The binder covers one face of an F5/8 type C domain-containing protein from Streptomyces, a surface built mostly from strands, with a short helical stretch and a few loops at its edges. Much of this face is apolar, but it also offers a histidine, an arginine, a glutamate and exposed backbone. The binder is a 72-residue minibinder. Nothing here was measured at the bench: the structures, like the effects on binding, are computed predictions. Whether any of these designs binds in reality is unknown.

Target sequence: MRRSVYNMLVAKPTIAPALIASTTSGAAVDRLVDGDAARSAMILIHAGTVTDGTHTIEVQDSPNGSDWTAVAAEFLQGSEPAITSSNDAQVHEIGYTGHQRYLRVVSTVSGSPATGGVYGATVLLGYGRKMPPSRA

Starting minibinder sequence: SAMDQLQLLEDAMEIMGDYVDENGLNVEEEKDAKELKKAAMKKLKKKGYSKKMYEPIIDALIRFMAMVMHNQ

Predicted structure:
């Protein structure tokens, strides 16, 4: 993937796309790349078909990748969705304006679904500072 | 599928990032954002993606790029 030297955008999955029928904690996404913290972050929920259940999305952050806290609404742009068959088959986006190093998505599944839903969650990171090309 | 959406996201990021760099766009400006959206739609259609798939991703990326530029 070719990227701009000065405005690098990176996509990192937190919930891998899958059929989900039970509560799922996404992988931790580190906002640091070679000592540079992403200044911008956005969460995308890629929802396919959600047959049943209520899949409640919560963005969490952490200073250390281990101690997770729900992100307060004043640090989110947009709303954390509760995904059902009524708002499936679309992308849900949530901006993040907080300052913690690690982000993840937790999907809390209720309603005892027999099938569940197909979705994933991805963290977009933006690095607005100048960076040398070809960093390892 | 959700995997197709992830691949589309990666393709869209590359296409739109390159376009912004090549044309010196400021995505915070409405005219530049509209230009970027039109170019991205054309290129992603050429890659075989449907409008139902790519338009929401392009819109989300435009909003994110505007946020990135605002925070610089």

In the starting model, helices 1 and 3 of the binder supplied the contacts. From helix 3, Phe64 lay against target residues Leu9, Ser40, Ala41, Met42, Leu124, Leu125 and Gly126, while Arg63 formed a salt bridge with target Glu93. Nearby, Asn71 hydrogen-bonded to target Ser40. From helix 1, binder Leu9 met target Leu44, His46, Thr122 and Leu124, Met13 covered target Leu9, Val10 and Ala11, and Ala2 and Met3 touched target Pro17. This design was the first current lead.

**Phe64His**

Variant Phe64His: predicted affinity loss, and a large one. The current lead stayed the starting design. Phe64, on helix 3 of the binder, had rested on a broad, mainly apolar patch of the target. His64 kept contact with target Leu9, Ala41, Met42 and Leu124 but gave up Ser40, Leu125 and Gly126. The hydrogen bond between binder Asn71 and target Ser40 also disappeared. A likely reason is that histidine, although aromatic, is smaller and more polar than phenylalanine, and so suits an apolar patch less well.

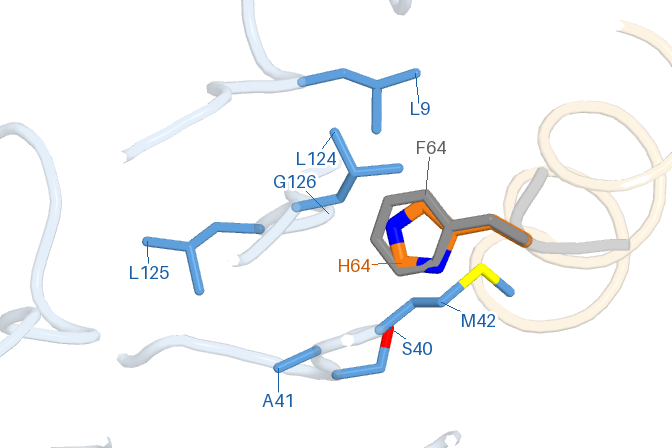
Phe64His close-up, with the old side chain in gray, the new one in orange and target residues Leu9, Ser40, Ala41, Met42, Leu124, Leu125 and Gly126 in blue. The close-ups each come from a single predicted structure, whose polar contacts are dashed; the discussion ignores those that don't recur across predictions.

**Leu61Met + Met67Ile**

The Leu61Met + Met67Ile variant's grip on the target was predicted to be no tighter or looser than before, and the current lead was unchanged. Both substitutions lay on helix 3. Residue 61 was only marginally in contact with target Leu124, as leucine and as methionine alike. At position 67, methionine had rested on target Met42, whereas isoleucine made only slight contact with Ser40 and Met42. Elsewhere, binder Leu6 gained target Pro13, Leu9 gained Ala11 and Ala60 gained Leu44, while Arg63 lost its packing against Glu93. Both exchanges swapped one apolar side chain for another, which may be why little changed overall; the separate effects cannot be told apart.

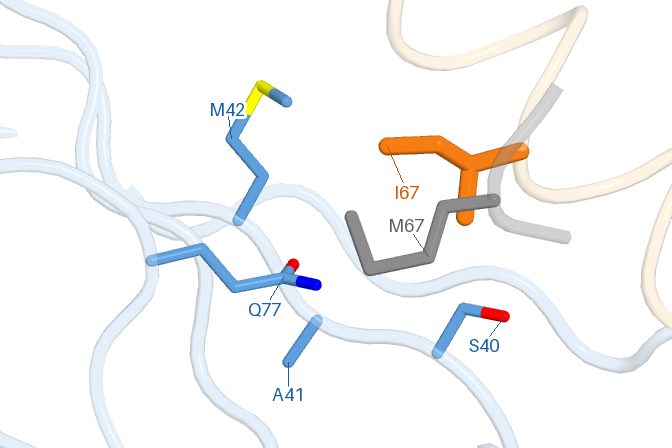
Met67Ile close-up, with target residues Ser40, Ala41, Met42 and Gln77.

**Leu61Trp**

It is Leu61Trp whose consequences for binding are reported here: binding was predicted to worsen, by a wide margin. The starting design remained the current lead. Leu61 had sat at the margin of the interface, close to target Leu124. Trp61 reached further, lying against both Leu9 and Leu124 of the target, and binder Ala60 gained contact with Glu93. The listed contacts therefore increased, and they do not explain the loss. Tryptophan's bulk may have been costly to fit at this position, but that is an inference from size alone.

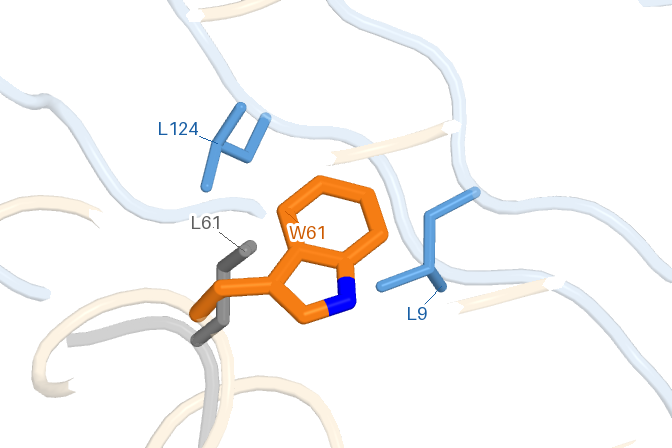
Leu61Trp close-up, with target residues Leu9 and Leu124.

**Glu14Asp**

Here is the call for Glu14Asp: predicted binding was flat, and the current lead was kept. Glu14, on helix 1, had approached target Arg2 without making a substantial contact. Asp14, one methylene shorter, formed a salt bridge with the neighboring Arg3 instead. Both side chains are acidic, and both suit the positive charge at this end of the target. The new salt bridge brought no predicted benefit, perhaps because the favorable charge was already present in the glutamate.

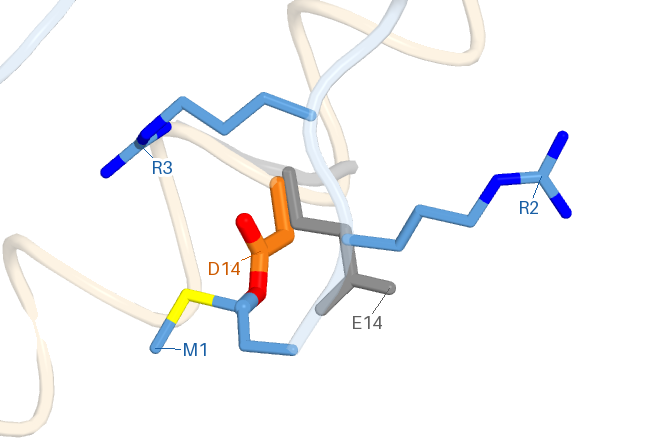
Glu14Asp close-up, with target residues Met1, Arg2 and Arg3.

**Leu9Gln + Asp18Ser**

Honestly, the Leu9Gln + Asp18Ser mutant looked like an improvement in the predictions. It became the current lead, and both substitutions were carried forward. On helix 1, Leu9 had covered target Leu44, His46, Thr122 and Leu124. Gln9 touched only His46, but added a hydrogen bond to it. Asp18 had been near target Arg2 with little real contact, and Ser18 had no lasting contact at all. Binder Met13 also lost target Val10. One plausible reason for the gain is that a polar side chain at position 9 answers the polar histidine better than leucine did. The two substitutions were made together, however, so the credit cannot be assigned to either.

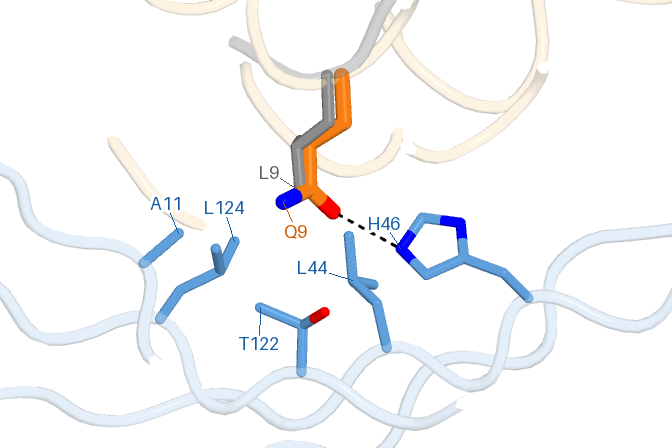
Leu9Gln close-up, with target residues Ala11, Leu44, His46, Thr122 and Leu124.

**Phe64Trp**

Variant Phe64Trp: predicted affinity loss, again large. The current lead, with Gln9 and Ser18, was retained. Phe64 still occupied its broad patch from target Leu9 and Ser40 to Gly126. With tryptophan there, the model did not settle on a reliable placement, so no replacement contacts can be described. Tryptophan keeps the aromatic and largely apolar character but is considerably larger, and the patch may not accommodate the extra size.

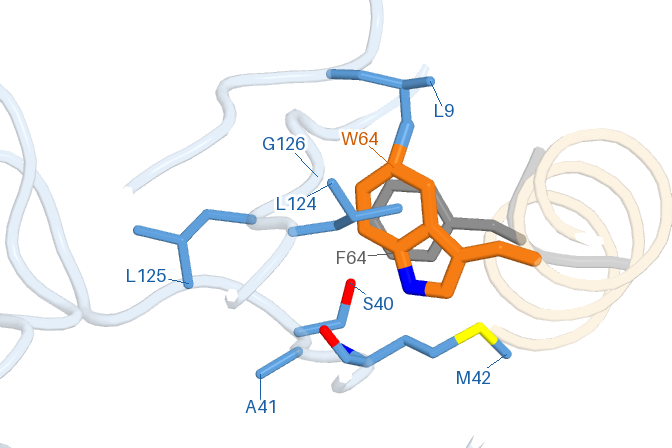
Phe64Trp close-up, with target residues Leu9, Ser40, Ala41, Met42, Leu124, Leu125 and Gly126.

**Ala2Val**

The Ala2Val variant's grip on the target was predicted to be tighter than before. It became the current lead, now carrying Val2, Gln9 and Ser18. Ala2, near the start of helix 1, had touched target His46, Val118 and Tyr119. Val2 kept His46 and Val118 and exchanged Tyr119 for Pro17. Binder Leu6 gained contact with His46, and Met13 regained Val10. The added apolar bulk of valine probably filled this part of the surface better than alanine's single methyl group. As the only substitution in the variant, Ala2Val accounts for the predicted gain.

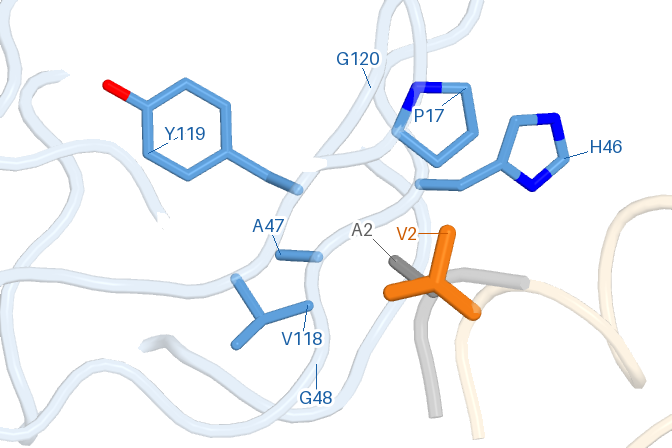
Ala2Val close-up, with target residues Pro17, His46, Ala47, Gly48, Val118, Tyr119 and Gly120.

**Leu6Ser**

It is Leu6Ser whose consequences for binding are reported here: binding was predicted to worsen greatly, and the current lead stood. Leu6, one helical turn beyond Val2, had rested against target Pro17 and His46. Ser6 kept no lasting contact with the target. Serine is both smaller and more polar than leucine, so the loss of apolar contact at Pro17 and His46 is the likely reason.

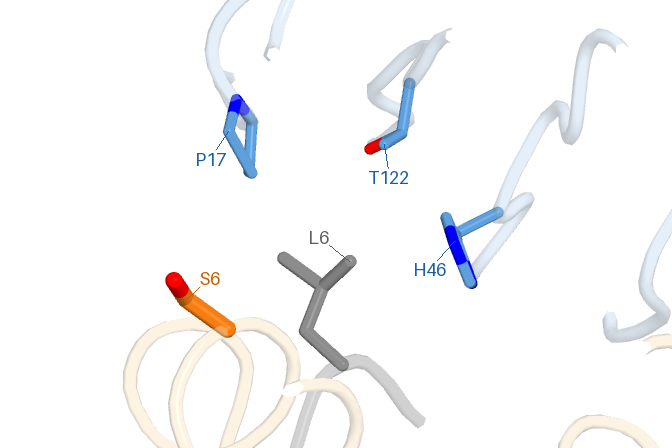
Leu6Ser close-up, with target residues Pro17, His46 and Thr122.

**Phe64Gln + Asn71Asp**

Here is the call for Phe64Gln + Asn71Asp: predicted binding was far down, and the current lead was unchanged. Both residues belonged to helix 3. Phe64 had covered its apolar patch, and the side chain of Asn71 had hydrogen-bonded to target Ser40 and to the backbone of Arg39. In the variant, neither new side chain could be placed reliably, so its contacts remain undefined. Glutamine is polar and lacks an aromatic ring, which fits poorly with the patch beneath position 64. How much Asp71 contributed cannot be separated.

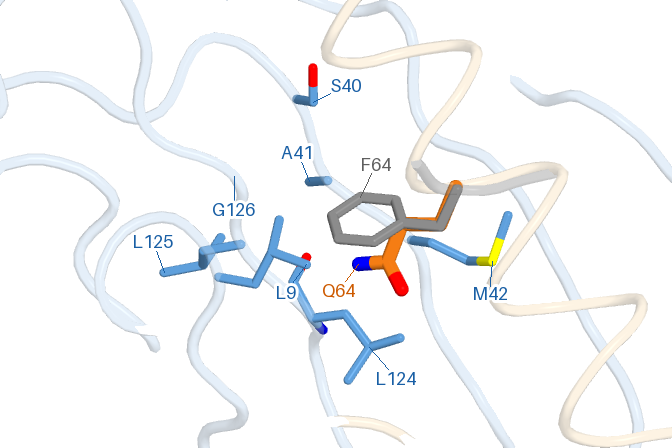
Phe64Gln close-up, laid onto the earlier design's pose, with target residues Leu9, Ser40, Ala41, Met42, Leu124, Leu125 and Gly126.

**Val2Ser + Met67Arg**

Honestly, the Val2Ser + Met67Arg mutant looked like a large step backward in the predictions, and the current lead remained in place. Ser2 kept target Pro17 but lost His46 and Val118. Met67 had rested on Ser40; Arg67 instead hydrogen-bonded to Gln77 and to the backbone of Ala41 and Tyr96. Binder Gln9 gained a hydrogen bond to Thr122, and Gln72 gained contact with Gly128. Against these gains, Leu6 lost His46 and Asn71 lost its bond to the Arg39 backbone. The reduced apolar contact around position 2 may have mattered, but the extra hydrogen bonds evidently did not compensate, and the two substitutions cannot be judged apart.

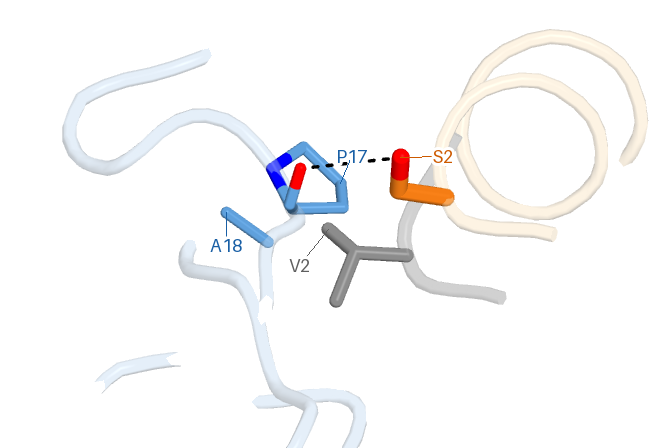
Val2Ser close-up, with the old binder laid onto the new pose and target residues Pro17 and Ala18.

**Asn71Trp**

Variant Asn71Trp: predicted affinity loss, of plain rather than large size. The current lead was kept. Asn71, near the end of helix 3, had used its side chain to hydrogen-bond to target Ser40 and to the backbone of Arg39. Trp71 formed neither bond and only grazed Ser40. Tryptophan is bulky and mainly apolar, so it probably could not replace the compact amide of asparagine in this polar setting.

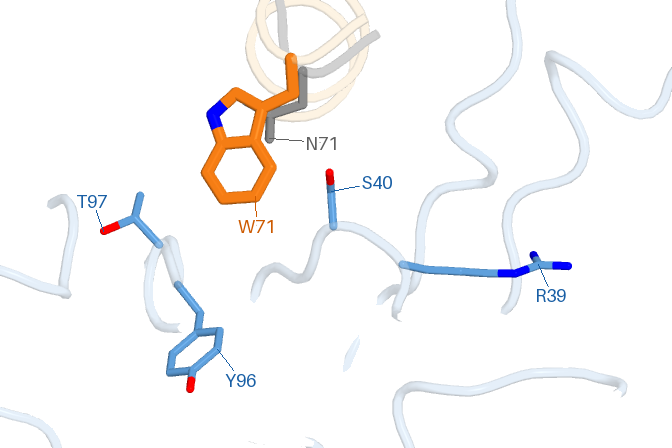
Asn71Trp close-up, with target residues Arg39, Ser40, Tyr96 and Thr97.

**Glu10Ser**

The Glu10Ser variant's grip on the target was predicted to be no tighter or looser than before, and the current lead was not replaced. Glu10, on helix 1, had come only marginally close to target Ala11. Ser10, shorter and uncharged, had no lasting contact. Since glutamate had contributed so little at the interface, there was probably little to lose.

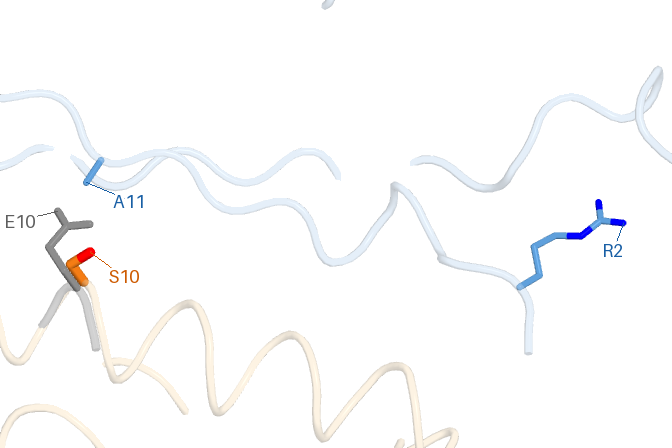
Glu10Ser close-up, with target residues Arg2 and Ala11.

**Phe64Met + Val68Ile**

It is Phe64Met + Val68Ile whose consequences for binding are reported here: binding was predicted to worsen, plainly but not drastically. The current lead was retained. Met64 preserved most of the phenylalanine's contacts, losing only target Gly126. Ile68 extended the reach of Val68 from Leu9 alone to Met8, Leu9 and Gly126. Binder Gln72 also gained Gly128, while Arg63 lost its packing against Glu93. Methionine is apolar but has no aromatic ring, which may be part of the reason; the contribution of Ile68 is unresolved.

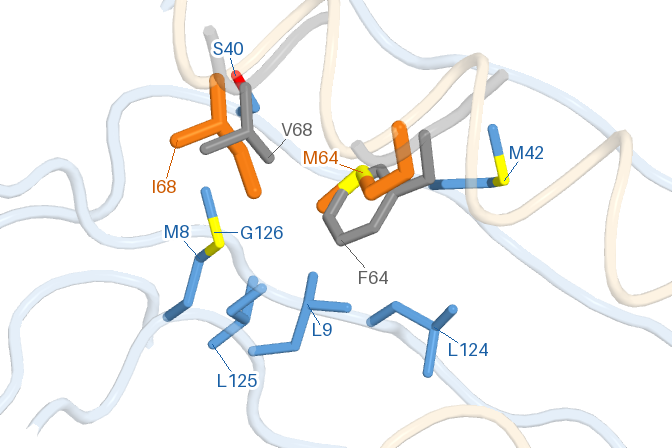
Phe64Met + Val68Ile close-up, with target residues Met8, Leu9, Ser40, Met42, Leu124, Leu125 and Gly126.

**Arg63Gly**

Here is the call for Arg63Gly: predicted binding was far down, and the current lead stayed as it was. Arg63, on helix 3, had both packed against target Glu93 and formed a salt bridge with it. Gly63 has no side chain and kept no lasting contact. The binder's pose also shifted: Met67 lost Ser40, and Asn71 lost its hydrogen bond to the Arg39 backbone. Removal of the positive charge facing Glu93 is the most direct explanation, though the shift prevents a strictly local reading.

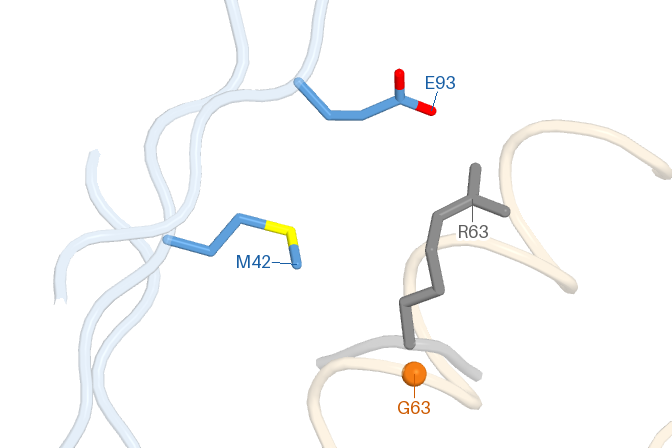
Arg63Gly close-up, with target residues Met42 and Glu93.

**Ala60Tyr + Asn71Thr**

Honestly, the Ala60Tyr + Asn71Thr mutant looked like a large step backward in the predictions. The current lead was unchanged. Ala60 had made only slight contact with target Met42, Leu44 and Glu93; Tyr60 lay firmly against all three and added Val91. Thr71 kept the hydrogen bond to Ser40 but lost the one to the Arg39 backbone. The pose shifted, and on helix 1 Met3 and Leu6 both lost Pro17, while Met13 exchanged Ala11 for Leu124. Tyrosine's bulk may have displaced the binder, but the paired substitutions leave this uncertain.

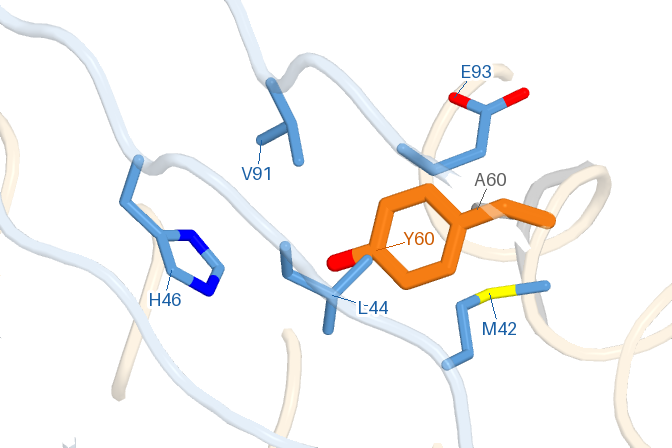
Ala60Tyr close-up, with target residues Met42, Leu44, His46, Val91 and Glu93.

**Leu6Thr + Glu22Leu**

Variant Leu6Thr + Glu22Leu: predicted affinity loss, a large one, with the current lead kept. Leu6 had rested against target Pro17 and His46; Thr6 made only faint contact with Pro17. Residue 22 had no lasting contact with the target before or after the change. Binder Val2 gained Tyr119, but Asn71 lost its hydrogen bond to the Arg39 backbone. Threonine's smaller, more polar side chain probably covers Pro17 and His46 less well than leucine, although an indirect effect of Leu22 cannot be excluded.

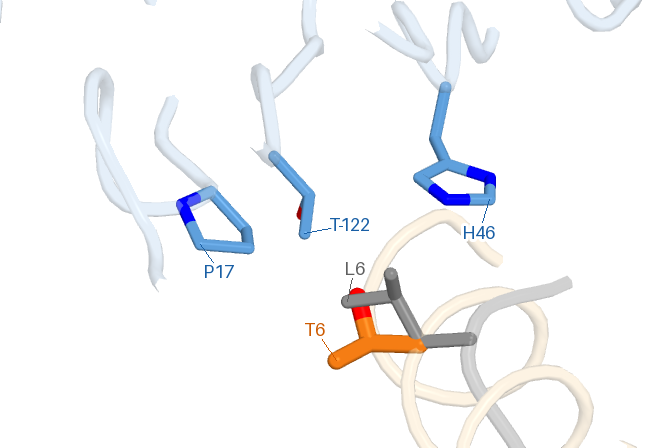
Leu6Thr close-up, with target residues Pro17, His46 and Thr122.

**Gln9Ala + Asp21Glu**

The Gln9Ala + Asp21Glu variant's grip on the target was predicted to be much looser than before, and the current lead was again retained. Gln9 had contacted and hydrogen-bonded to target His46; Ala9 kept no lasting contact. Asp21 had just reached Val5, and Glu21 made equally light contacts with Arg3, Ser4, Val5 and Tyr6. Binder Gln72 gained Gly128. Alanine cannot form the side-chain hydrogen bond that glutamine offered, which may explain part of the loss, but Glu21 was not tested separately.

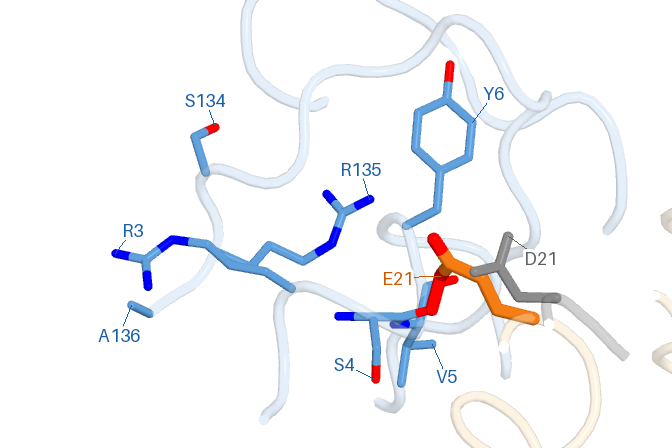
Asp21Glu close-up, with target residues Arg3, Ser4, Val5, Tyr6, Ser134, Arg135 and Ala136.

**The final design and what the target favors**

The best design overall was the lead carrying Ala2Val, Leu9Gln and Asp18Ser, predicted to bind better than the starting design.

Final minibinder sequence: SVMDQLQLQEDAMEIMGSYVDENGLNVEEEKDAKELKKAAMKKLKKKGYSKKMYEPIIDALIRFMAMVMHNQ

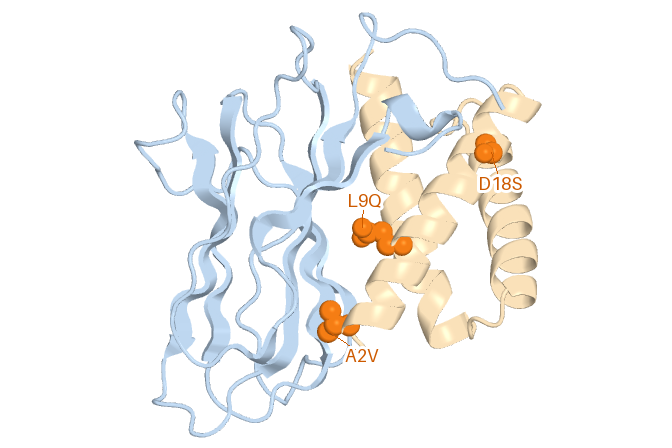
The whole final complex, with the target in pale blue, the binder in pale orange and the side chains that differ from the start as orange spheres.

The predictions favor a binder that matches each part of this surface separately. At position 64, phenylalanine should be kept over the target's Leu9, Met42 and Leu124 patch. Histidine and tryptophan were each predicted to be much worse alone, and glutamine and methionine also lost ground, though in paired variants. Position 61, beside that patch, should not receive tryptophan.

On helix 1, positions 2 and 6 call for apolar side chains near target Pro17 and His46. Valine was favored over alanine at position 2, and leucine should be kept at position 6, where serine alone was costly. At position 9, glutamine is a reasonable partner for His46, though its benefit was never isolated from the accompanying substitutions.

At the edges, polar partners matter. Arginine at position 63 should be kept opposite target Glu93, and asparagine at position 71 near Ser40 and the Arg39 backbone; tryptophan was a poor substitute there. Positions 10 and 14 tolerated the single changes tried, so they appear less critical. Finally, additional contacts are not a sufficient goal: Trp61 gained contact, as did the variants containing Arg67 or Tyr60, yet all were predicted to bind far worse.